# Fitting a helical minibinder to glycine cleavage system H protein

This site on glycine cleavage system H protein mixes acidic side chains, exposed backbone and a hydrophobic patch of phenylalanine and valine. A binder has to cover the greasy surface while compensating nearby polar groups for the water they lose.

Target sequence: MLLPKELKYSAEHEWVKAEGTRARIGITDFAQSELGDIVFIELPEVGDEVTAGEAFGSIESVKTVSDLYSPVTGQVVEVNKELEDNLEWVNESPYEKGWMIVVEMSDPSELERLLSAEEYEAKYKKD

Starting minibinder, 64 residues: SSPAERRLMREEKPVLLRIADDYYERRAAGMSKREAYRRFRADVERSRRRYFAMVREVRRREAQ

Predicted structure:
């Protein structure tokens, strides 16, 4: 299972890269593999507020639709607008090109409640 | 899944991609995010109802 060790993970399959007071967010390689080919993504706009554990957007594959849940609370300061024209990045490069939003965190201590790569793998690894 | 089911899935992907393109075109033309998403959701639900009805029929025929 591909899980960069420097990231934090939510039970809803979002990853977080802490960048100072900001959090970069996307979905895990595991999540994209379970969804399959992405056909649509709905993301918030810069300036929108997001709340830990609440949906910030939605993602659609051929098989299903899923909500995207924020792992942190704060204000959206960046959105990956290139994803609209490059949906395959979510499947092919979930941790690099496939990032979705950057949040200016209002409560950085929320990162402490997230899973390490090892903890995430232990919960979701299949035999 | 059977070859017939896999064919249906391959055929559904471009339908959903066209529906997604309609959303982005409406947004670019100035439609609000809420209204464009409402239309997108309705179109996807209509397409998925048709798609799963076809999958159900394929499964029924193959179980006979």
């Amino acid at each position: 299972m591909l899980l960069p060790k420097e990231l934090k993970y939510s039970a809803e399959h979002e990853w977080v890269k802490a960048e100072g007071t900001r959090a970069r967010i996307g979905i895990t390689d595991f999540a994209q593999s379970e969804l399959g080919d992405i056909v649509f993504i709905e993301l918030p706009e810069v300036g929108d507020e997001v709340t830990a554990g609440e949906a910030f957007g939605s993602i659609e594959s051929v098989k299903t639709v899923s909500d995207l849940y924020s792992p942190v609370t704060g204000q959206v300061v960046e959105v990956n607008k290139e994803l609209e024209d490059n949906l395959e990045w979510v499947n092919e490069s979930p941790y690099e090109k496939g990032w979705m939003i950057v949040v200016e965190m209002s409560d950085p201590s929320e990162l402490e409640r997230l899973l390490s790569a090892e903890e995430y793998e232990a919960k979701y690894k299949k035999d | 899944s059977s070859p017939a089911e896999r064919r249906l899935m391959r055929e559904e992907k471009p339908v959903l991609l066209r529906i997604a393109d309609d959303y982005y075109e409406r947004r670019a033309a100035g439609m609000s995010k809420r209204e464009a998403y409402r239309r997108f959701r309705a179109d996807v639900e209509r397409s998925r109802r048709r798609y799963f009805a076809m999958v159900r029929e394929v499964r029924r025929r193959e179980a006979q």

The binder's first helix lay over target V39, F40 and V62, while its second reached from target E42 to the turn around K63. All structures and binding effects here were computed, and none was checked by experiment. Each trial was compared with the working design, the best variant up to that point.

Trial 1. K33R, in the binder's second helix, was predicted to strengthen binding greatly. Lysine had rested against target E42 and hydrogen-bonded to the L43 backbone. Arginine kept that bond, formed salt bridges with target E42 and D48, touched P44 and bonded to the F56 backbone. Its broad guanidinium group probably suited this cluster of oxygens because it can donate hydrogen bonds in several directions. The mutation was kept.

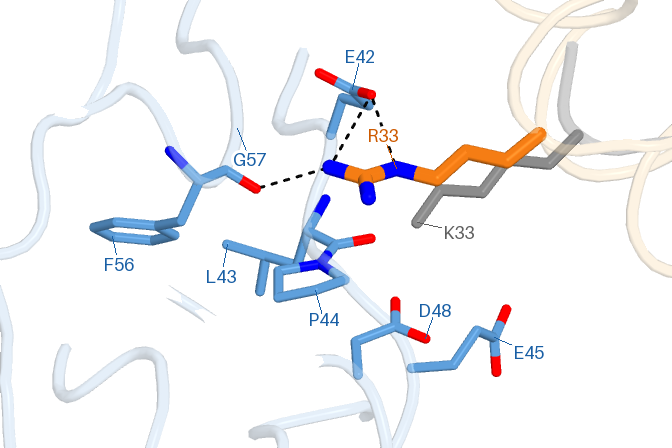
K33R near target E42, D48 and F56, with the old side chain gray, the new one orange and target residues blue. Each close-up shows one of several predicted models, with close polar atoms joined by dashes; the text goes by what most predictions agree on, which may be fewer bonds.

Trial 2. R48K and R49E, both in the second helix, scored far above the working design and were carried forward. Lysine retained the salt bridge to target E60 and backbone bonds to S61, V62 and T64, lost the bond to K63, and leaned on V62 instead of T64. Binder position 49 made no lasting target contact before or after. These contacts do not explain the gain, and neither mutation can be credited alone.

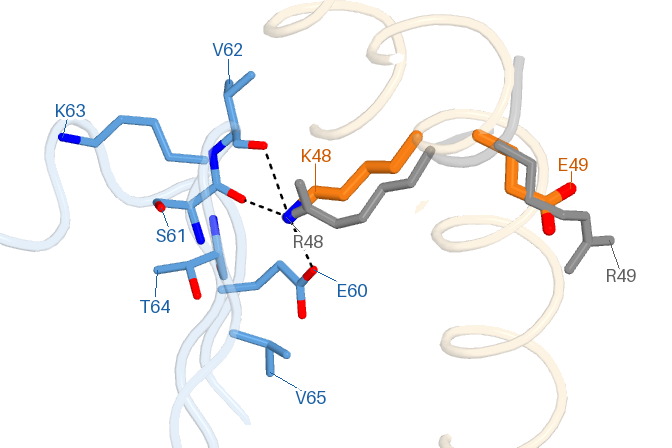
R48K and R49E with the target segment from E60 to V65.

Trial 3. L17I with R33K was much less likely to bind, by the model. In the first helix, isoleucine touched target V39 just as leucine had. Lysine at binder position 33 gave up the salt bridges to target E42 and D48. Given trial 1, that reversal plausibly accounted for much of the loss.

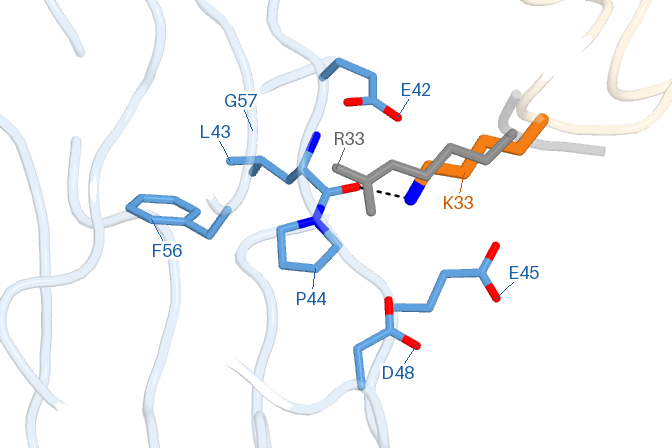
R33K beside target E42, L43, D48 and F56.

Trial 4. E12Y and K13E, neighbors in the first helix, were far inferior by the score. Both original residues had touched target V62, and the lysine had paired with target D37. The variant could not be placed reliably, so its contacts are unknown. Glutamate facing an aspartate may have been repulsive, but the tyrosine could also have contributed.

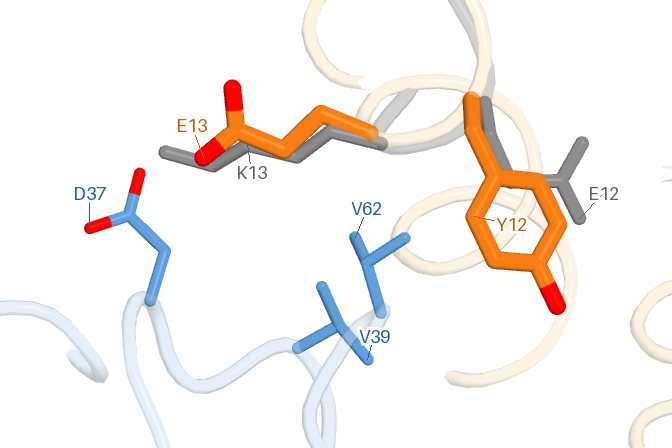
E12Y and K13E near target D37, V39 and V62, with the variant overlaid on the earlier pose.

Trial 5. Y23L was predicted to weaken binding sharply. This first-helix tyrosine had lain against target F40, and with leucine the model found no dependable binding arrangement. Hydrophobicity alone was apparently insufficient, perhaps because leucine lacks the ring's reach and flat face.

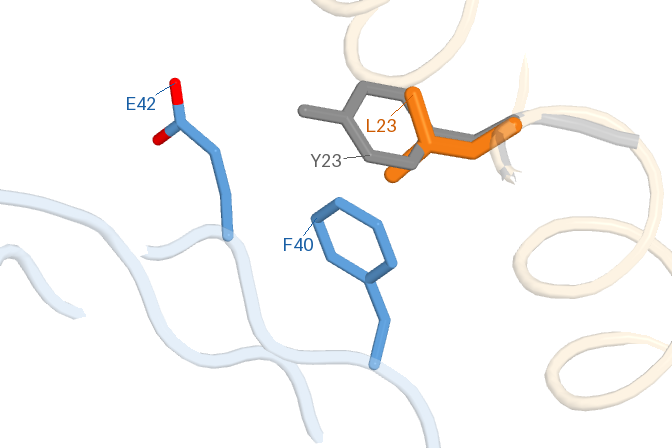
Y23L near target F40 and E42, with the variant overlaid on the earlier pose.

Trial 6. Y37T, in the second helix, scored far below the working design. Tyrosine had spanned target F40 and E42, whereas threonine reached only E42, to which it hydrogen-bonded. Nearby, binder R33 traded its salt bridge with target E42 for one with target E45 and lost its backbone bond. The new polar contacts seemingly could not replace the ring.

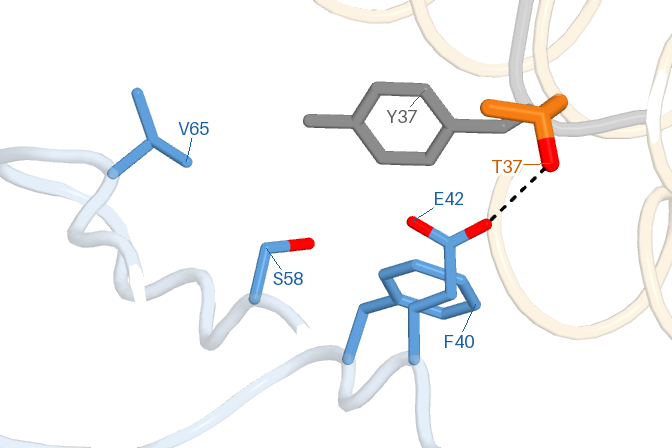
Y37T among target F40, E42, S58 and V65.

Trial 7. With L17N and F40R, the binder was much less likely to bind, by the model. Its L17 had covered target V39, and its own F40, in the second helix, had met target F40 and E60. No trustworthy complex emerged. Both mutations put polar groups against the hydrophobic patch, a likely cost that cannot be divided between them.

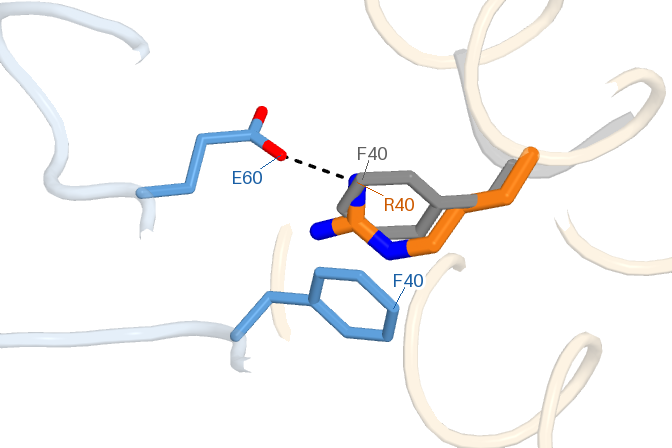
Binder mutation F40R beside target F40 and E60.

Trial 8. R27N and F40M together brought a large predicted loss of binding. Asparagine dropped the first helix's salt bridge to target E45, while methionine still touched target F40 but no longer E60. Binder R33 also shifted from target D48 toward target E45. Lost charge pairing, the missing ring or both could have been responsible.

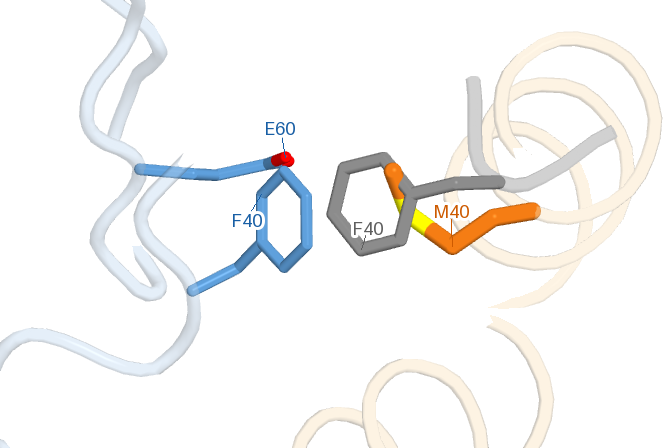
Binder mutation F40M with target F40 and E60.

Trial 9. Y24R combined with R33E was far inferior by the score. In the first helix, Y24 had contacted target F40 and E84 and bonded to the I41 backbone, while binder R33 had bridged target E42 and D48. The new complex was too uncertain to interpret. Glutamate would probably be repelled by those acids, though the tyrosine was lost at the same time.

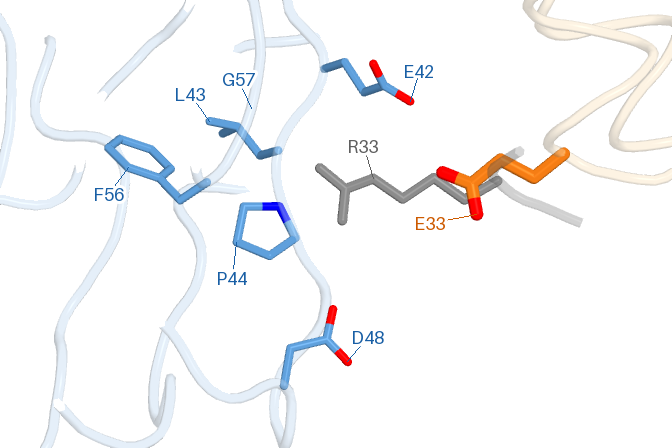
R33E near target E42, P44, D48 and F56.

Trial 10. Y37S and F40V scored far below the working design. Both second-helix rings had pressed against target F40, and the model could not settle on a placement without them. Serine and valine probably left too little bulk to cover that phenylalanine.

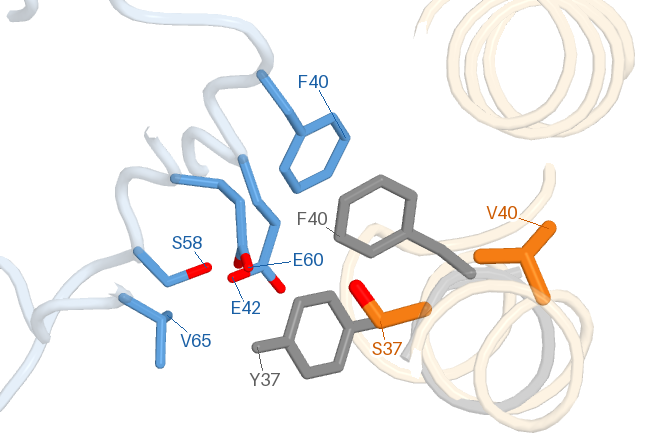
Y37S and F40V near target F40, E42 and E60, with the variant overlaid on the earlier pose.

Trial 11. V44A was predicted to strengthen binding and joined the working design. Valine and alanine alike only grazed target E60 from the second helix. Elsewhere, some contacts with target V62, K63 and T64 disappeared, and binder E45 came near the similarly charged target E60. The contacts offer no clear reason for the improvement.

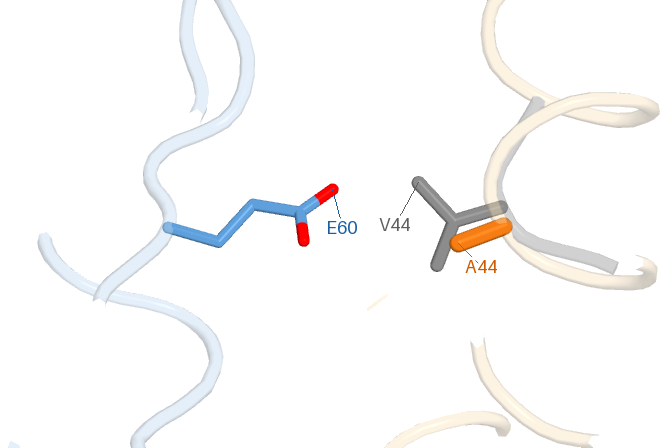
V44A next to target E60.

Trial 12. E12F with Y24H was less likely to bind, by the model. Phenylalanine touched target V62, as glutamate had. Histidine gained a hydrogen bond to target E84 but lost tyrosine's contact with target F40 and its bond to the I41 backbone. The shorter ring may have been the cause, although it was not tried alone.

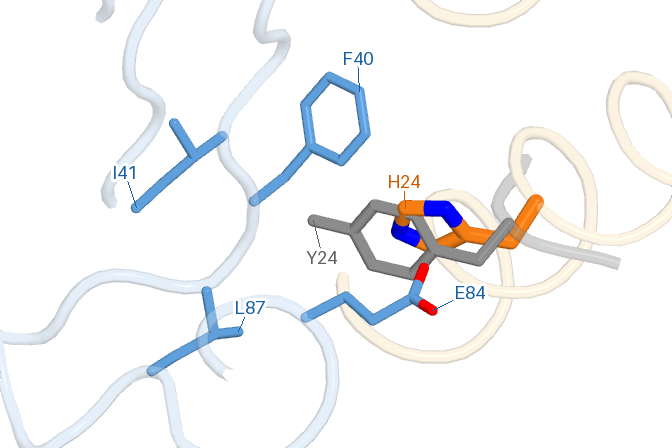
Y24H among target F40, I41, E84 and L87.

Trial 13. R41N, in the second helix, was predicted to weaken binding greatly. Arginine had formed a salt bridge with target E60, whereas the short, neutral asparagine made no persistent contact. Binder K48 also lost its bond to the target V62 backbone. A long, positive side chain appeared to matter here.

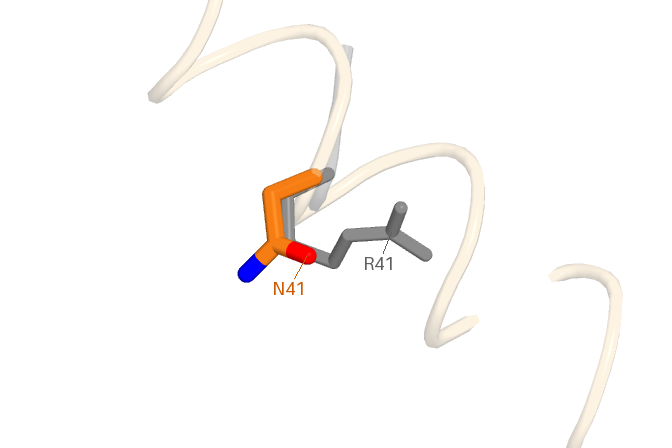
R41N, with the old binder overlaid on the new pose.

Trial 14. F52E scored far below the working design. This phenylalanine, farther along the second helix, had rested on target K63. Glutamate might in principle pair with that lysine, yet it held no steady contact. The ring probably supplied useful packing against the lysine's hydrocarbon stem.

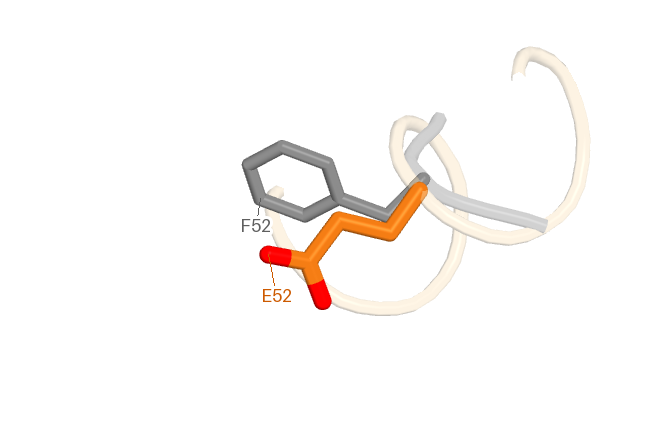
F52E, with the old binder superimposed on the new pose.

Trial 15. Y24R on its own was inferior by the score. Arginine formed a salt bridge with target E84 but gave up target F40 and the I41 backbone bond, apparently a poor trade. The drop was smaller than in trial 9, consistent with an added penalty from R33E there, though the working design had since changed.

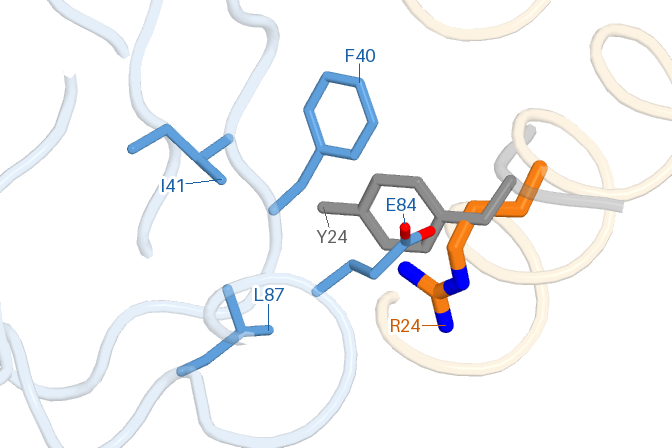
Y24R beside target F40, I41, E84 and L87.

Trial 16. Y24V made the design much less likely to bind, by the model. Valine kept none of tyrosine's contacts with target F40, I41 or E84. Histidine and arginine had at least reached E84, which may explain why those variants suffered less.

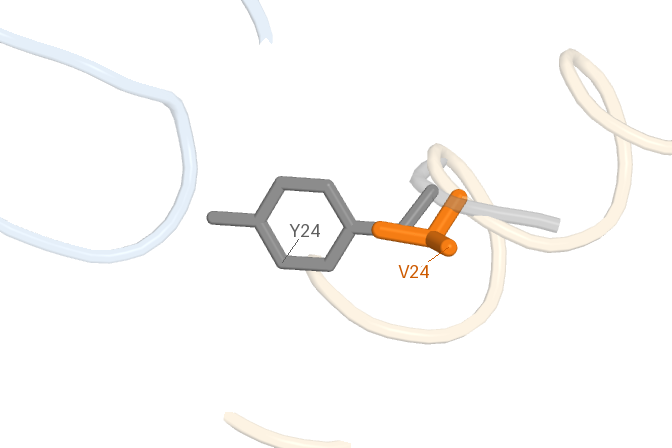
Y24V, with the old binder laid over the new pose.

Trial 17. R33K and K48R, which restored the starting residues at those positions, scored below the working design. Binder K33 again lacked the salt bridges to target E42 and D48. Binder R48 preserved the E60 salt bridge and backbone bonds but lost close packing against target E60 and V62. The decline was milder than trials 1 and 2 would suggest, so these effects may depend on the surrounding sequence.

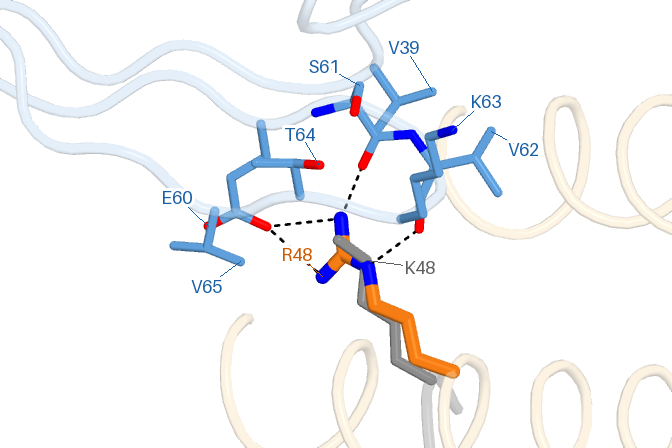
K48R near target E60, S61, V62 and T64.

The best design overall came from trial 11 and carried K33R, V44A, R48K and R49E. It scored far above the start, and its interface was modeled with confidence.

Final sequence: SSPAERRLMREEKPVLLRIADDYYERRAAGMSRREAYRRFRADAERSKERYFAMVREVRRREAQ

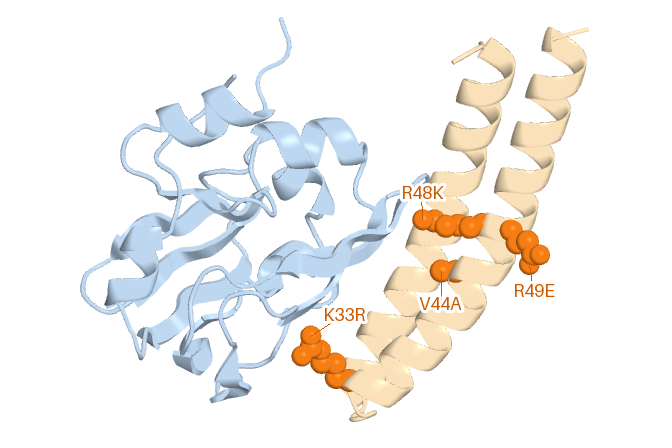
The final complex, with the target pale blue, the binder pale orange and side chains that differ from the start as orange spheres.

The predictions favor a binder that surrounds target F40 with aromatic rings, supplied here by binder Y23, Y24, Y37 and F40. Each tyrosine was supported by a single mutation, while binder F40 was changed only in combinations. Binder L16 and L17 extended the hydrophobic cover over target V39, and a ring at binder position 52 was preferred to an acid against target K63.

Around that core, the model favors long, positive side chains: arginine at binder position 33 for target E42 and D48, and at 41 for target E60. Binder K13, R27 and K48 also paired with target acids, though their individual value was not isolated. K48 did well alongside E49, and alanine was preferred to valine at binder position 44. By these predictions, the things to avoid are shrinking the rings, putting polar groups on the hydrophobic patch, and removing or reversing the positive charges that face the target's acids.